The target is a DUF4258 domain-containing protein from the DPANN group: MDVSEALSIIKRGLKKEIVESKHFLDQCRDRNLEPASVREVLINNDLLGILEQDTDLYKILFFYEQRKDLNIILKILPDKRLRLVTLFPCYSERRKR

The starting design is a 79-residue minibinder: RYLVMLLIDENGNELDIYASEDEDGNKRGIKVEFNGKTYILTSEKDVDALYEKIKSAFSKYDDFIEDARERMKEFLKSQ

Structure prediction before any mutation:
Amino acid sequence: MDVSEALSIIKRGLKKEIVESKHFLDQCRDRNLEPASVREVLINNDLLGILEQDTDLYKILFFYEQRKDLNIILKILPDKRLRLVTLFPCYSERRKR
Amino acid sequence: RYLVMLLIDENGNELDIYASEDEDGNKRGIKVEFNGKTYILTSEKDVDALYEKIKSAFSKYDDFIEDARERMKEFLKSQ
């Protein structure tokens, strides 16, 4: 599936009921992020990047508050709902510790 | 052909990656558009050379670009 077609499905799916995995919710909690705030940023802003990871699995790069960019991994389900799989920051020096 | 990646940074640098297939499904290469310039990649060496050229422009997103580099290599290897 072309990434621009996937983007259309993702933008519509963000306005529907979303399936949030336990791991995604744990990552939000560990980083003091509200899942609803993350969803609102994704709905209201253009993303910085999108990369196909596997069939129906996408990595999304987007700007978030506090001068932080975040990656989110999501899957497009057969019924076109979205499953949010994980979330993590984007830095060049990540994981130094 | 189809788009497999899009990235645009806050400074307006844009990177688009297209994979090419002929009508029989045979892979023909990768086309990259970077800041108005077009690069045709047919080998893993081509991918690495382009990666070195673009990584300073997207240094803030280098893990995203490294992932894209690996995806391009996988595409070319499958030919």
């Amino acid at each position: 599936m072309d990434v621009s077609e996937a983007l259309s499905i993702i933008k519509r799916g963000l306005k529907k009921e979303i399936v949030e995995s336990k791991h995604f919710l744990d990552q939000c909690r560990d980083r003091n992020l509200e899942p609803a705030s993350v969803r609102e940023v994704l709905i209201n802003n253009d993303l910085l990047g999108i990369l196909e990871q596997d069939t129906d699995l996408y990595k999304i790069l987007f700007f978030y508050e506090q001068r932080k960019d975040l990656n989110i991994i999501l899957k497009i389900l057969p019924d076109k709902r979205l499953r949010l799989v994980t979330l993590f920051p984007c830095y060049s020096e990540r994981r130094k510790r | 052909r189809y788009l497999v990646m899009l990235l645009i940074d806050e400074n307006g640098n844009e990177l688009d990656i297209y994979a090419s297939e002929d009508e029989d499904g045979n892979k023909r290469g990768i086309k990259v558009e970077f800041n108005g310039k077009t690069y045709i990649l047919t080998s893993e060496k081509d991918v690495d050379a382009l990666y070195e050229k673009i990584k300073s422009a997207f240094s803030k997103y280098d893990d995203f670009i490294e992932d894209a580099r690996e995806r391009m290599k996988e595409f070319l290897k499958s030919q």

The site centres on the target strand from Leu48 to Glu52, which pairs with the binder's first strand through backbone hydrogen bonds. A binder loop carries Tyr61 toward target Leu48, Leu61 and Asp69, while the binder's second helix sets Phe64, Asp67 and Arg71 around target Leu51.

All structures and outcomes here are computed, with nothing measured at the bench. Each mutant is made from, and compared with, the working design, meaning the best so far.

With budget only for better binders, does swapping isoleucine 8 to leucine, phenylalanine 64 to threonine and arginine 71 to glutamine qualify?

Result: No, predicted binding falls sharply, and no reliable pose emerges. Binder Phe64 had nestled against target Gly49, Ile50, Leu51, Lys59 and Leu61. Threonine probably cannot fill that space, though the other swaps may share the blame.

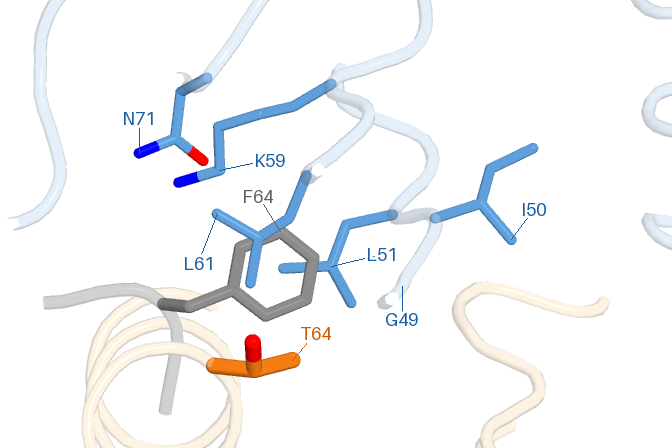
Phenylalanine 64 to threonine near target Leu51, Lys59 and Leu61, with the old side chain gray, the new orange and the target blue. Here and below, any dashes link polar atoms that lie close in one sampled model; some don't hold up in repeat predictions, and the text doesn't count them.

Does swapping leucine 3 to asparagine, tyrosine 61 to glutamate and aspartate 63 to tryptophan improve, impair or maintain binding?

Result: It likely impairs it severely, leaving the pose uncertain. Binder Leu3 had rested on target Val3, and binder Tyr61 had hydrogen-bonded to target Asp69. Repulsion between that aspartate and the new glutamate is one possible cause.

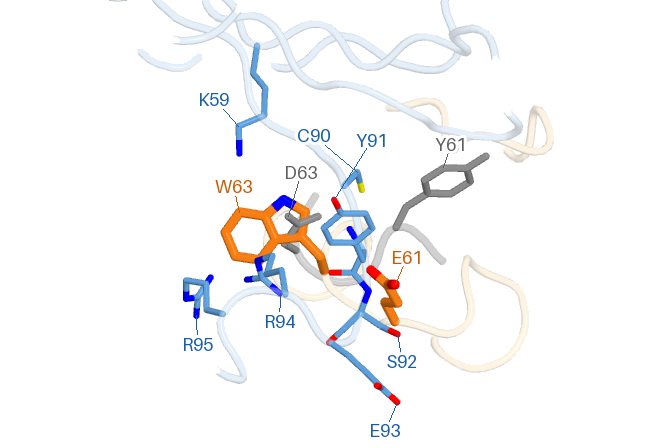
Tyrosine 61 to glutamate and aspartate 63 to tryptophan, overlaid on the earlier pose near target Cys90 through Arg95.

How does swapping methionine 5 to leucine, tyrosine 61 to phenylalanine and phenylalanine 64 to leucine affect affinity?

Result: Predicted affinity drops steeply, with no dependable pose. These conservative swaps remove the hydroxyl that reached target Asp69 and reshape two side chains on target Leu51, suggesting that hydrophobicity alone is not enough.

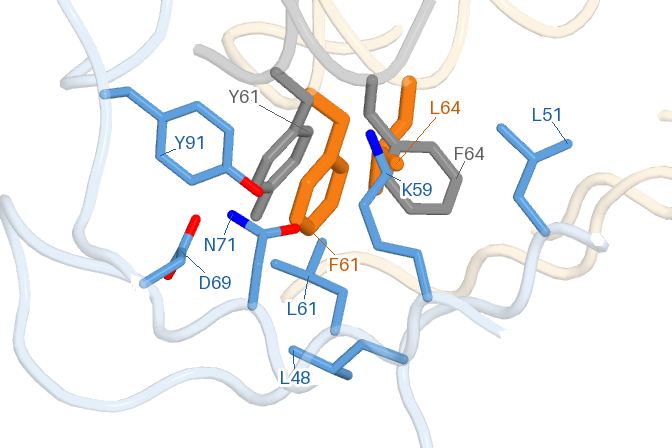
Phenylalanine 64 to leucine and tyrosine 61 to phenylalanine near target Leu51, Leu61 and Asp69.

What happens to binding on swapping tyrosine 61 to arginine, aspartate 67 to serine and arginine 71 to isoleucine?

Result: It likely goes down, and the mutant cannot be placed reliably. The original side chains made polar contacts with target Asp69, Lys59 and Gln53, and losing any of these could matter.

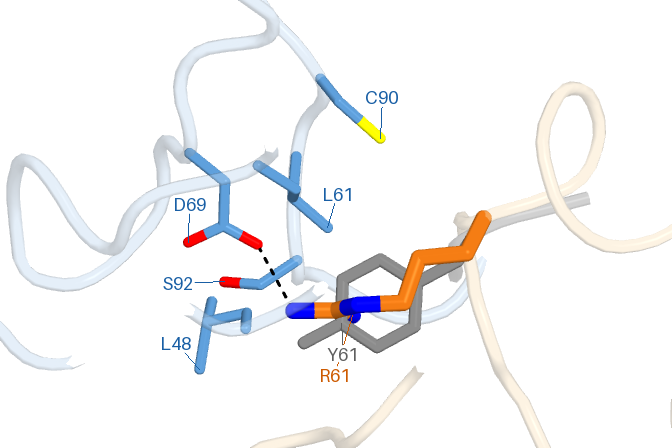
Tyrosine 61 to arginine beside target Leu48, Leu61 and Asp69.

If only improvements are worth making, does leucine 7 to aspartate qualify?

Result: No, modelled binding is far weaker and the pose is unresolved. Binder Leu7 only grazes target Leu48, Gly49 and Leu61, but burying a charge in such nonpolar surroundings is probably costly. Aspartate is also a poor strand former.

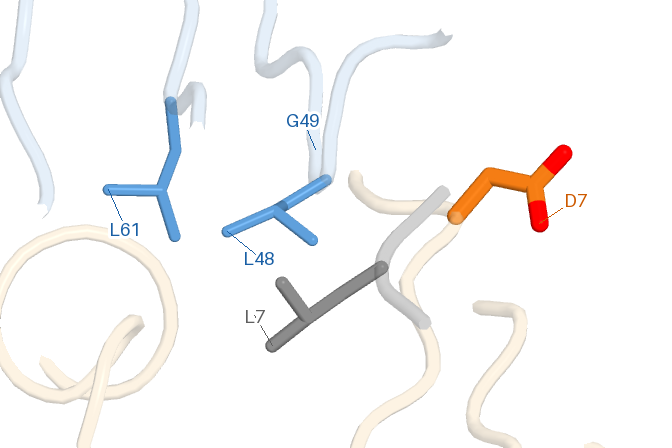
Leucine 7 to aspartate, overlaid on the earlier pose near target Leu48, Gly49 and Leu61.

Does aspartate 63 to glutamate improve, impair or maintain binding?

Result: It likely maintains it, so the swap is not kept. The longer side chain reaches target Tyr91, and binder Arg71 gains a salt bridge to target Glu52. Binder Tyr61 loses its packing against target Leu48, perhaps cancelling those gains.

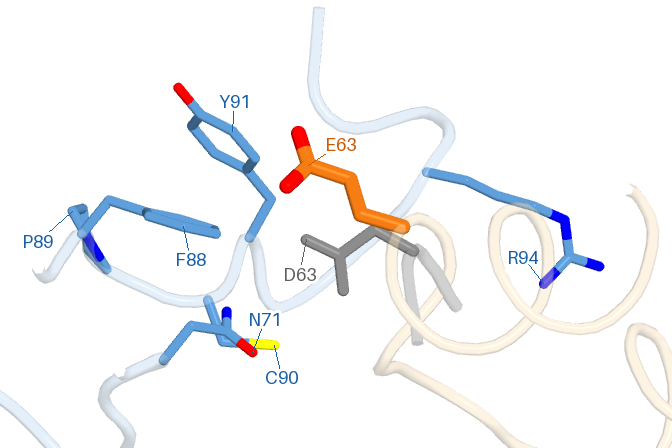
Aspartate 63 to glutamate near target Pro89, Cys90 and Tyr91.

What effect does leucine 7 to methionine have on affinity?

Result: Predicted affinity increases, and this mutant becomes the working design. Methionine settles against target Gly49, which leucine only brushed, and binder Ala68 now meets target Leu51. A flexible, nonpolar chain plausibly suits the space over a glycine.

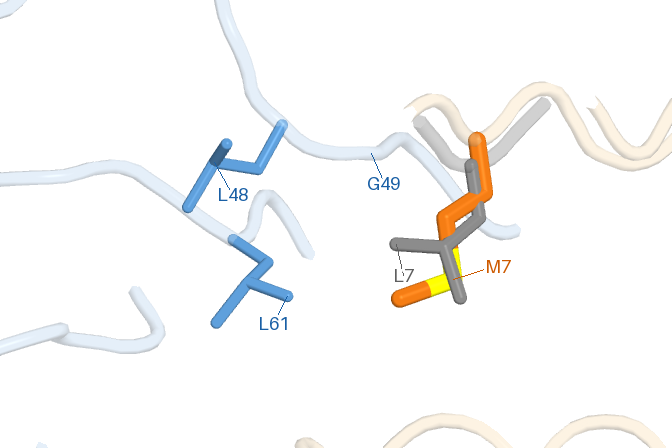
Leucine 7 to methionine beside target Leu48, Gly49 and Leu61.

What happens to binding in the lysine 60 to arginine mutant?

Result: It likely goes down. In the working design, the lysine just skims target Ser92, whereas arginine forms a salt bridge with target Asp69. However, hydrogen bonds from binder Leu3 to target Asp2 and from binder Arg71 to target Gln53 disappear, which may outweigh it.

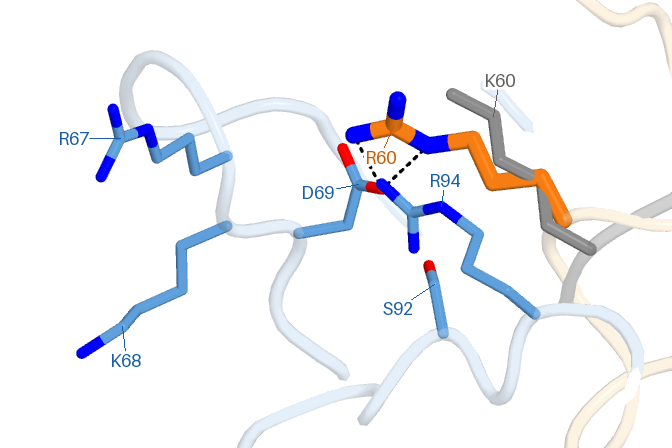
Lysine 60 to arginine near target Asp69 and Ser92.

On a budget reserved for gains, does aspartate 67 to threonine qualify?

Result: No, expected binding plunges and no trustworthy pose remains. The aspartate had touched target Leu51, hydrogen-bonded to target Gln53 and paired with target Lys59. Neutral threonine cannot make that salt bridge, a plausible reason for the loss.

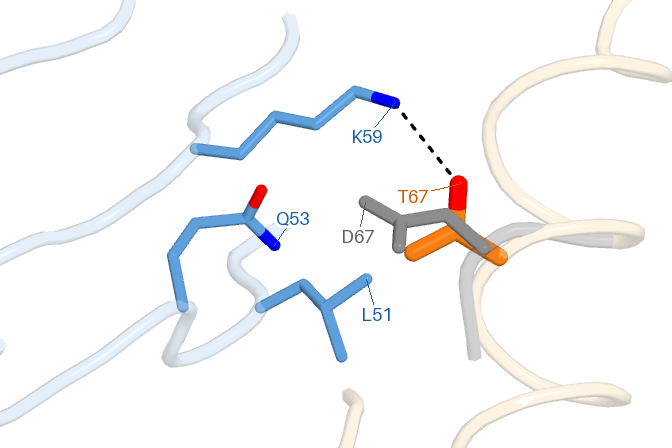
Aspartate 67 to threonine beside target Leu51, Gln53 and Lys59.

Does swapping methionine 5 to glutamate, tyrosine 61 to leucine and aspartate 62 to asparagine improve, impair or maintain binding?

Result: It likely impairs it greatly, with no settled pose. Binder Asp62 had no steady contact, so suspicion falls on the new charge beside target Leu51 and the missing ring against target Leu48 and Leu61.

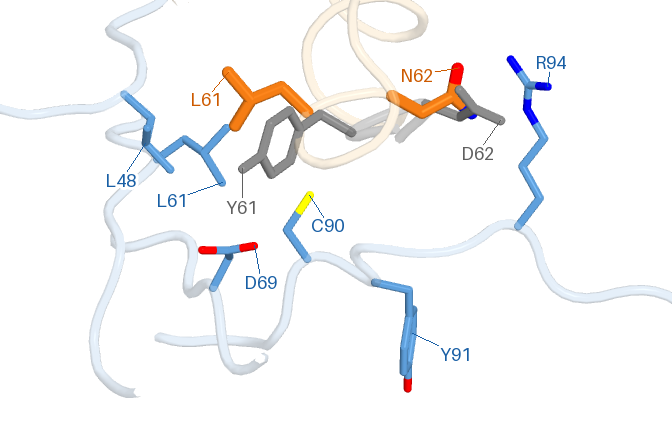
Tyrosine 61 to leucine and aspartate 62 to asparagine, overlaid on the earlier pose near target Leu48, Asp69 and Arg94.

How does arginine 71 to tryptophan affect affinity?

Result: Computed affinity decreases sharply. Arginine lay against target Leu51 and hydrogen-bonded to target Gln53, while tryptophan hardly reaches target Glu52. Binder Asp67 and Ala68 also lose contacts, suggesting that the helix sits less snugly.

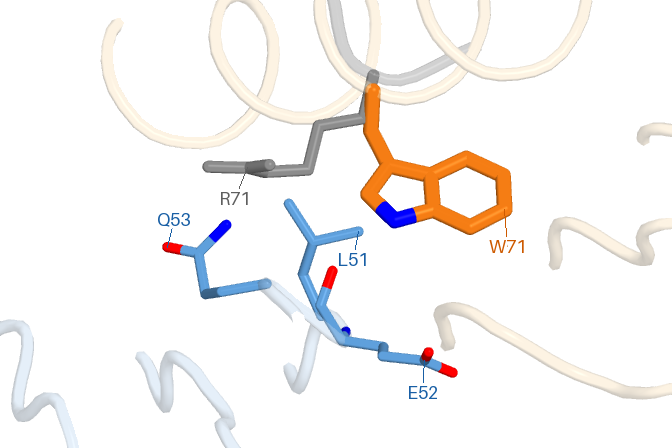
Arginine 71 to tryptophan near target Leu51, Glu52 and Gln53.

What happens to binding on swapping tyrosine 2 to phenylalanine, phenylalanine 64 to leucine and arginine 71 to tryptophan?

Result: It likely falls a long way, leaving the pose in doubt. Binder Tyr2 made only glancing contacts, but Phe64 was well packed. Losing that ring may contribute, although the tryptophan could be enough by itself.

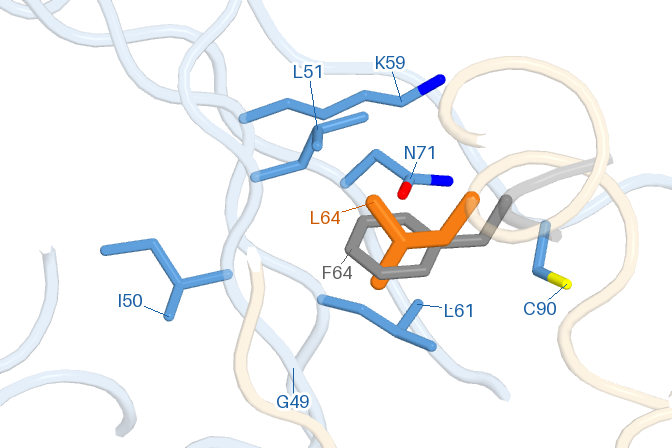
Phenylalanine 64 to leucine among target Gly49, Leu51, Lys59 and Leu61.

If only stronger binding justifies the expense, does valine 4 to phenylalanine qualify?

Result: No, predicted binding goes down. The backbone hydrogen bond to target Glu52 survives, and the ring adds packing against target Val3, Leu7 and Ile50. Yet binder Leu3 loses its hold on target Asp2 and Val3, perhaps crowded out by its bulky neighbour.

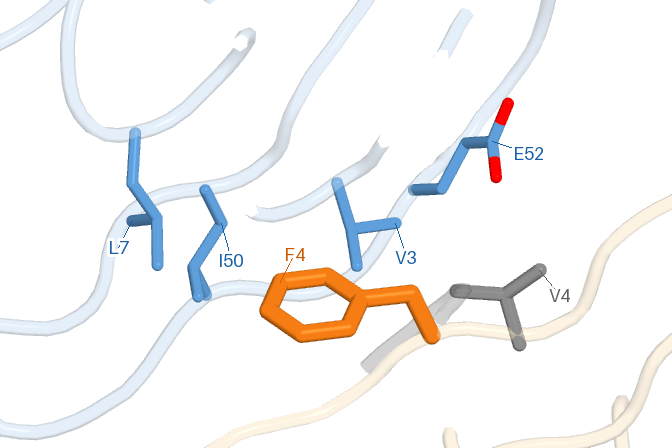
Valine 4 to phenylalanine near target Val3, Leu7, Ile50 and Glu52.

Does valine 4 to asparagine improve, impair or maintain binding?

Result: It likely impairs it badly. Asparagine adds hydrogen bonds to target Met1 and Glu52, but binder Leu3 loses the same contacts again. Valine's branching near the backbone may help keep this strand in shape.

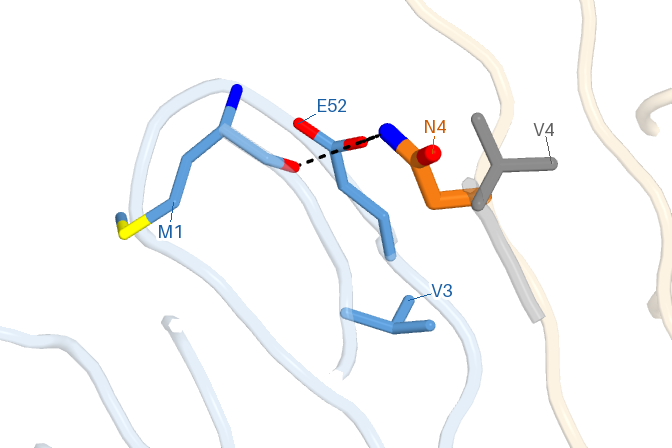
Valine 4 to asparagine near target Met1, Val3 and Glu52.

What effect does tyrosine 2 to arginine have on affinity?

Result: Predicted affinity increases, and the swap joins the working design. Tyrosine only brushed target Asp2 and Glu52, whereas arginine forms a salt bridge with that glutamate and lies against target Met1. Binder Val4 and Leu6 gain packing too. A positive charge appears to suit this acidic corner.

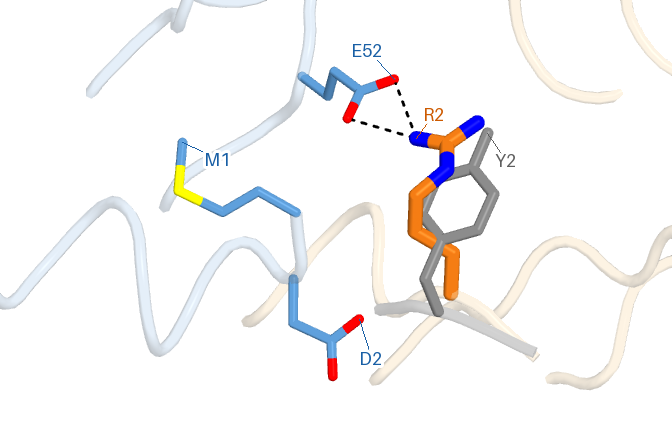
Tyrosine 2 to arginine beside target Met1, Asp2 and Glu52.

What happens to binding on swapping lysine 60 to arginine, aspartate 62 to methionine and arginine 71 to tryptophan?

Result: It likely goes up, and all three swaps enter the working design. At two previously loose binder positions, Arg60 pairs with target Asp69 and Met62 meets target Ser92. Tryptophan trades arginine's bonds to target Gln53 for packing and a hydrogen bond to the backbone of target Glu52. Two of these swaps hurt individually earlier, so binder Met62, Arg2 or the combination may change how they fit.

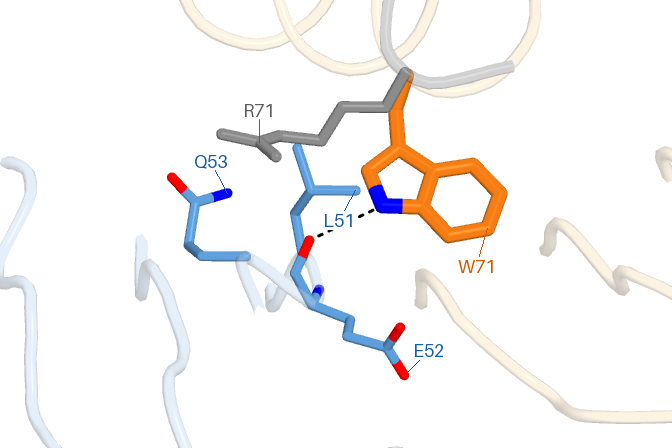
Arginine 71 to tryptophan beside target Leu51, Glu52 and Gln53.

With funds only for improvements, does swapping arginine 2 to tyrosine, serine 59 to leucine and tyrosine 61 to lysine qualify?

Result: No, modelled binding drops steeply, without a credible pose. The mutant gives up both the salt bridge to target Glu52 and the ring against target Leu48 and Leu61, and either could contribute.

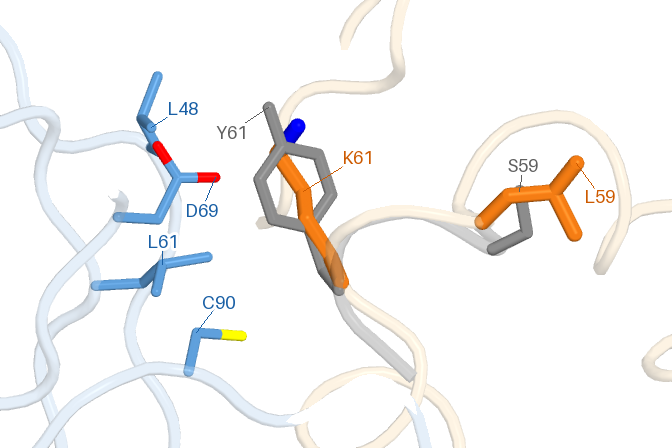
Tyrosine 61 to lysine and serine 59 to leucine near target Leu48, Leu61 and Asp69.

Does arginine 2 to tyrosine alone improve, impair or maintain binding?

Result: It likely impairs it severely. The salt bridge to target Glu52 and the contact with target Met1 vanish, along with some packing by binder Leu3, Val4 and Leu6. Arginine seems to anchor this end of the strand.

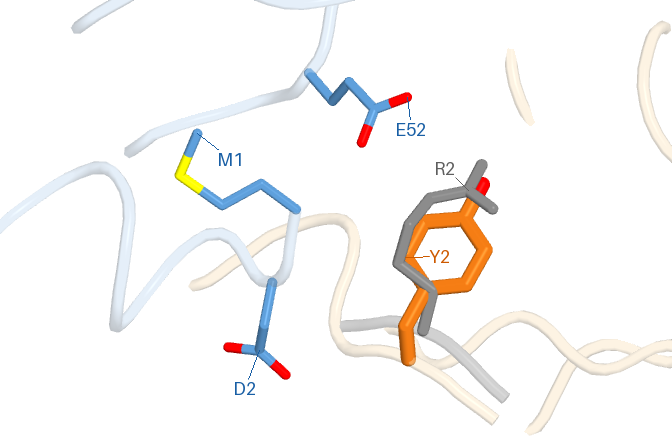
Arginine 2 to tyrosine near target Met1, Asp2 and Glu52.

How does valine 4 to isoleucine affect affinity?

Result: No discernible effect is predicted, so valine stays. Isoleucine, similarly branched, keeps the same backbone hydrogen bond and packing with target Glu52.

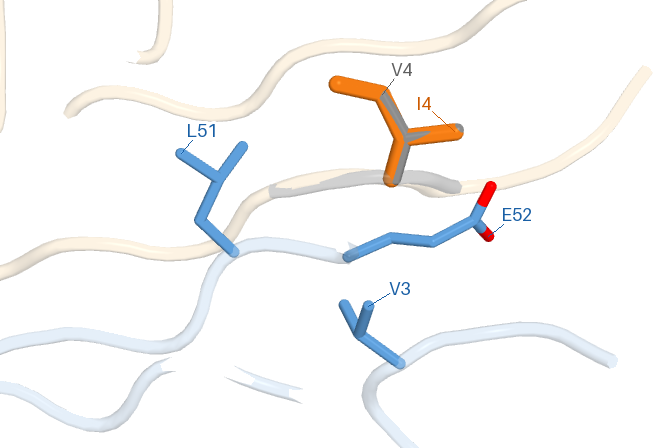
Valine 4 to isoleucine near target Val3, Leu51 and Glu52.

The best design overall carries Arg2, Met7, Arg60, Met62 and Trp71. It has a confidently modelled interface and is predicted to bind far better than the start: RRLVMLMIDENGNELDIYASEDEDGNKRGIKVEFNGKTYILTSEKDVDALYEKIKSAFSRYMDFIEDAREWMKEFLKSQ

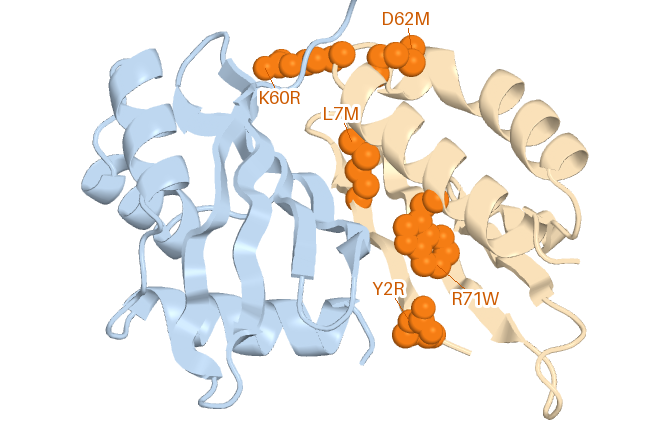
The final complex, with the target pale blue, the binder pale orange and side chains that differ from the start as orange spheres.

For this target, the predictions favor a binder strand paired along target Leu48 to Glu52. That strand does best with arginine at position 2 facing target Glu52, Leu3 seated on target Val3, valine or isoleucine at 4, and flexible, nonpolar methionine at 7. Aspartate at 7 and phenylalanine or asparagine at 4 are best avoided.

Beyond the strand, they favor keeping the negative charge of binder Asp67 opposite target Lys59, and the aromatic rings of binder Tyr61 and Phe64 on the target's leucine-rich patch. Every mutant altering either aromatic residue fares worse, though neither is changed alone. Binder Arg60, Met62 and Trp71 are favored as a set alongside Arg2, with no support for adding Arg60 or Trp71 singly. Throughout, the predictions discourage gaining a new contact at the cost of the strand's backbone hydrogen bonds.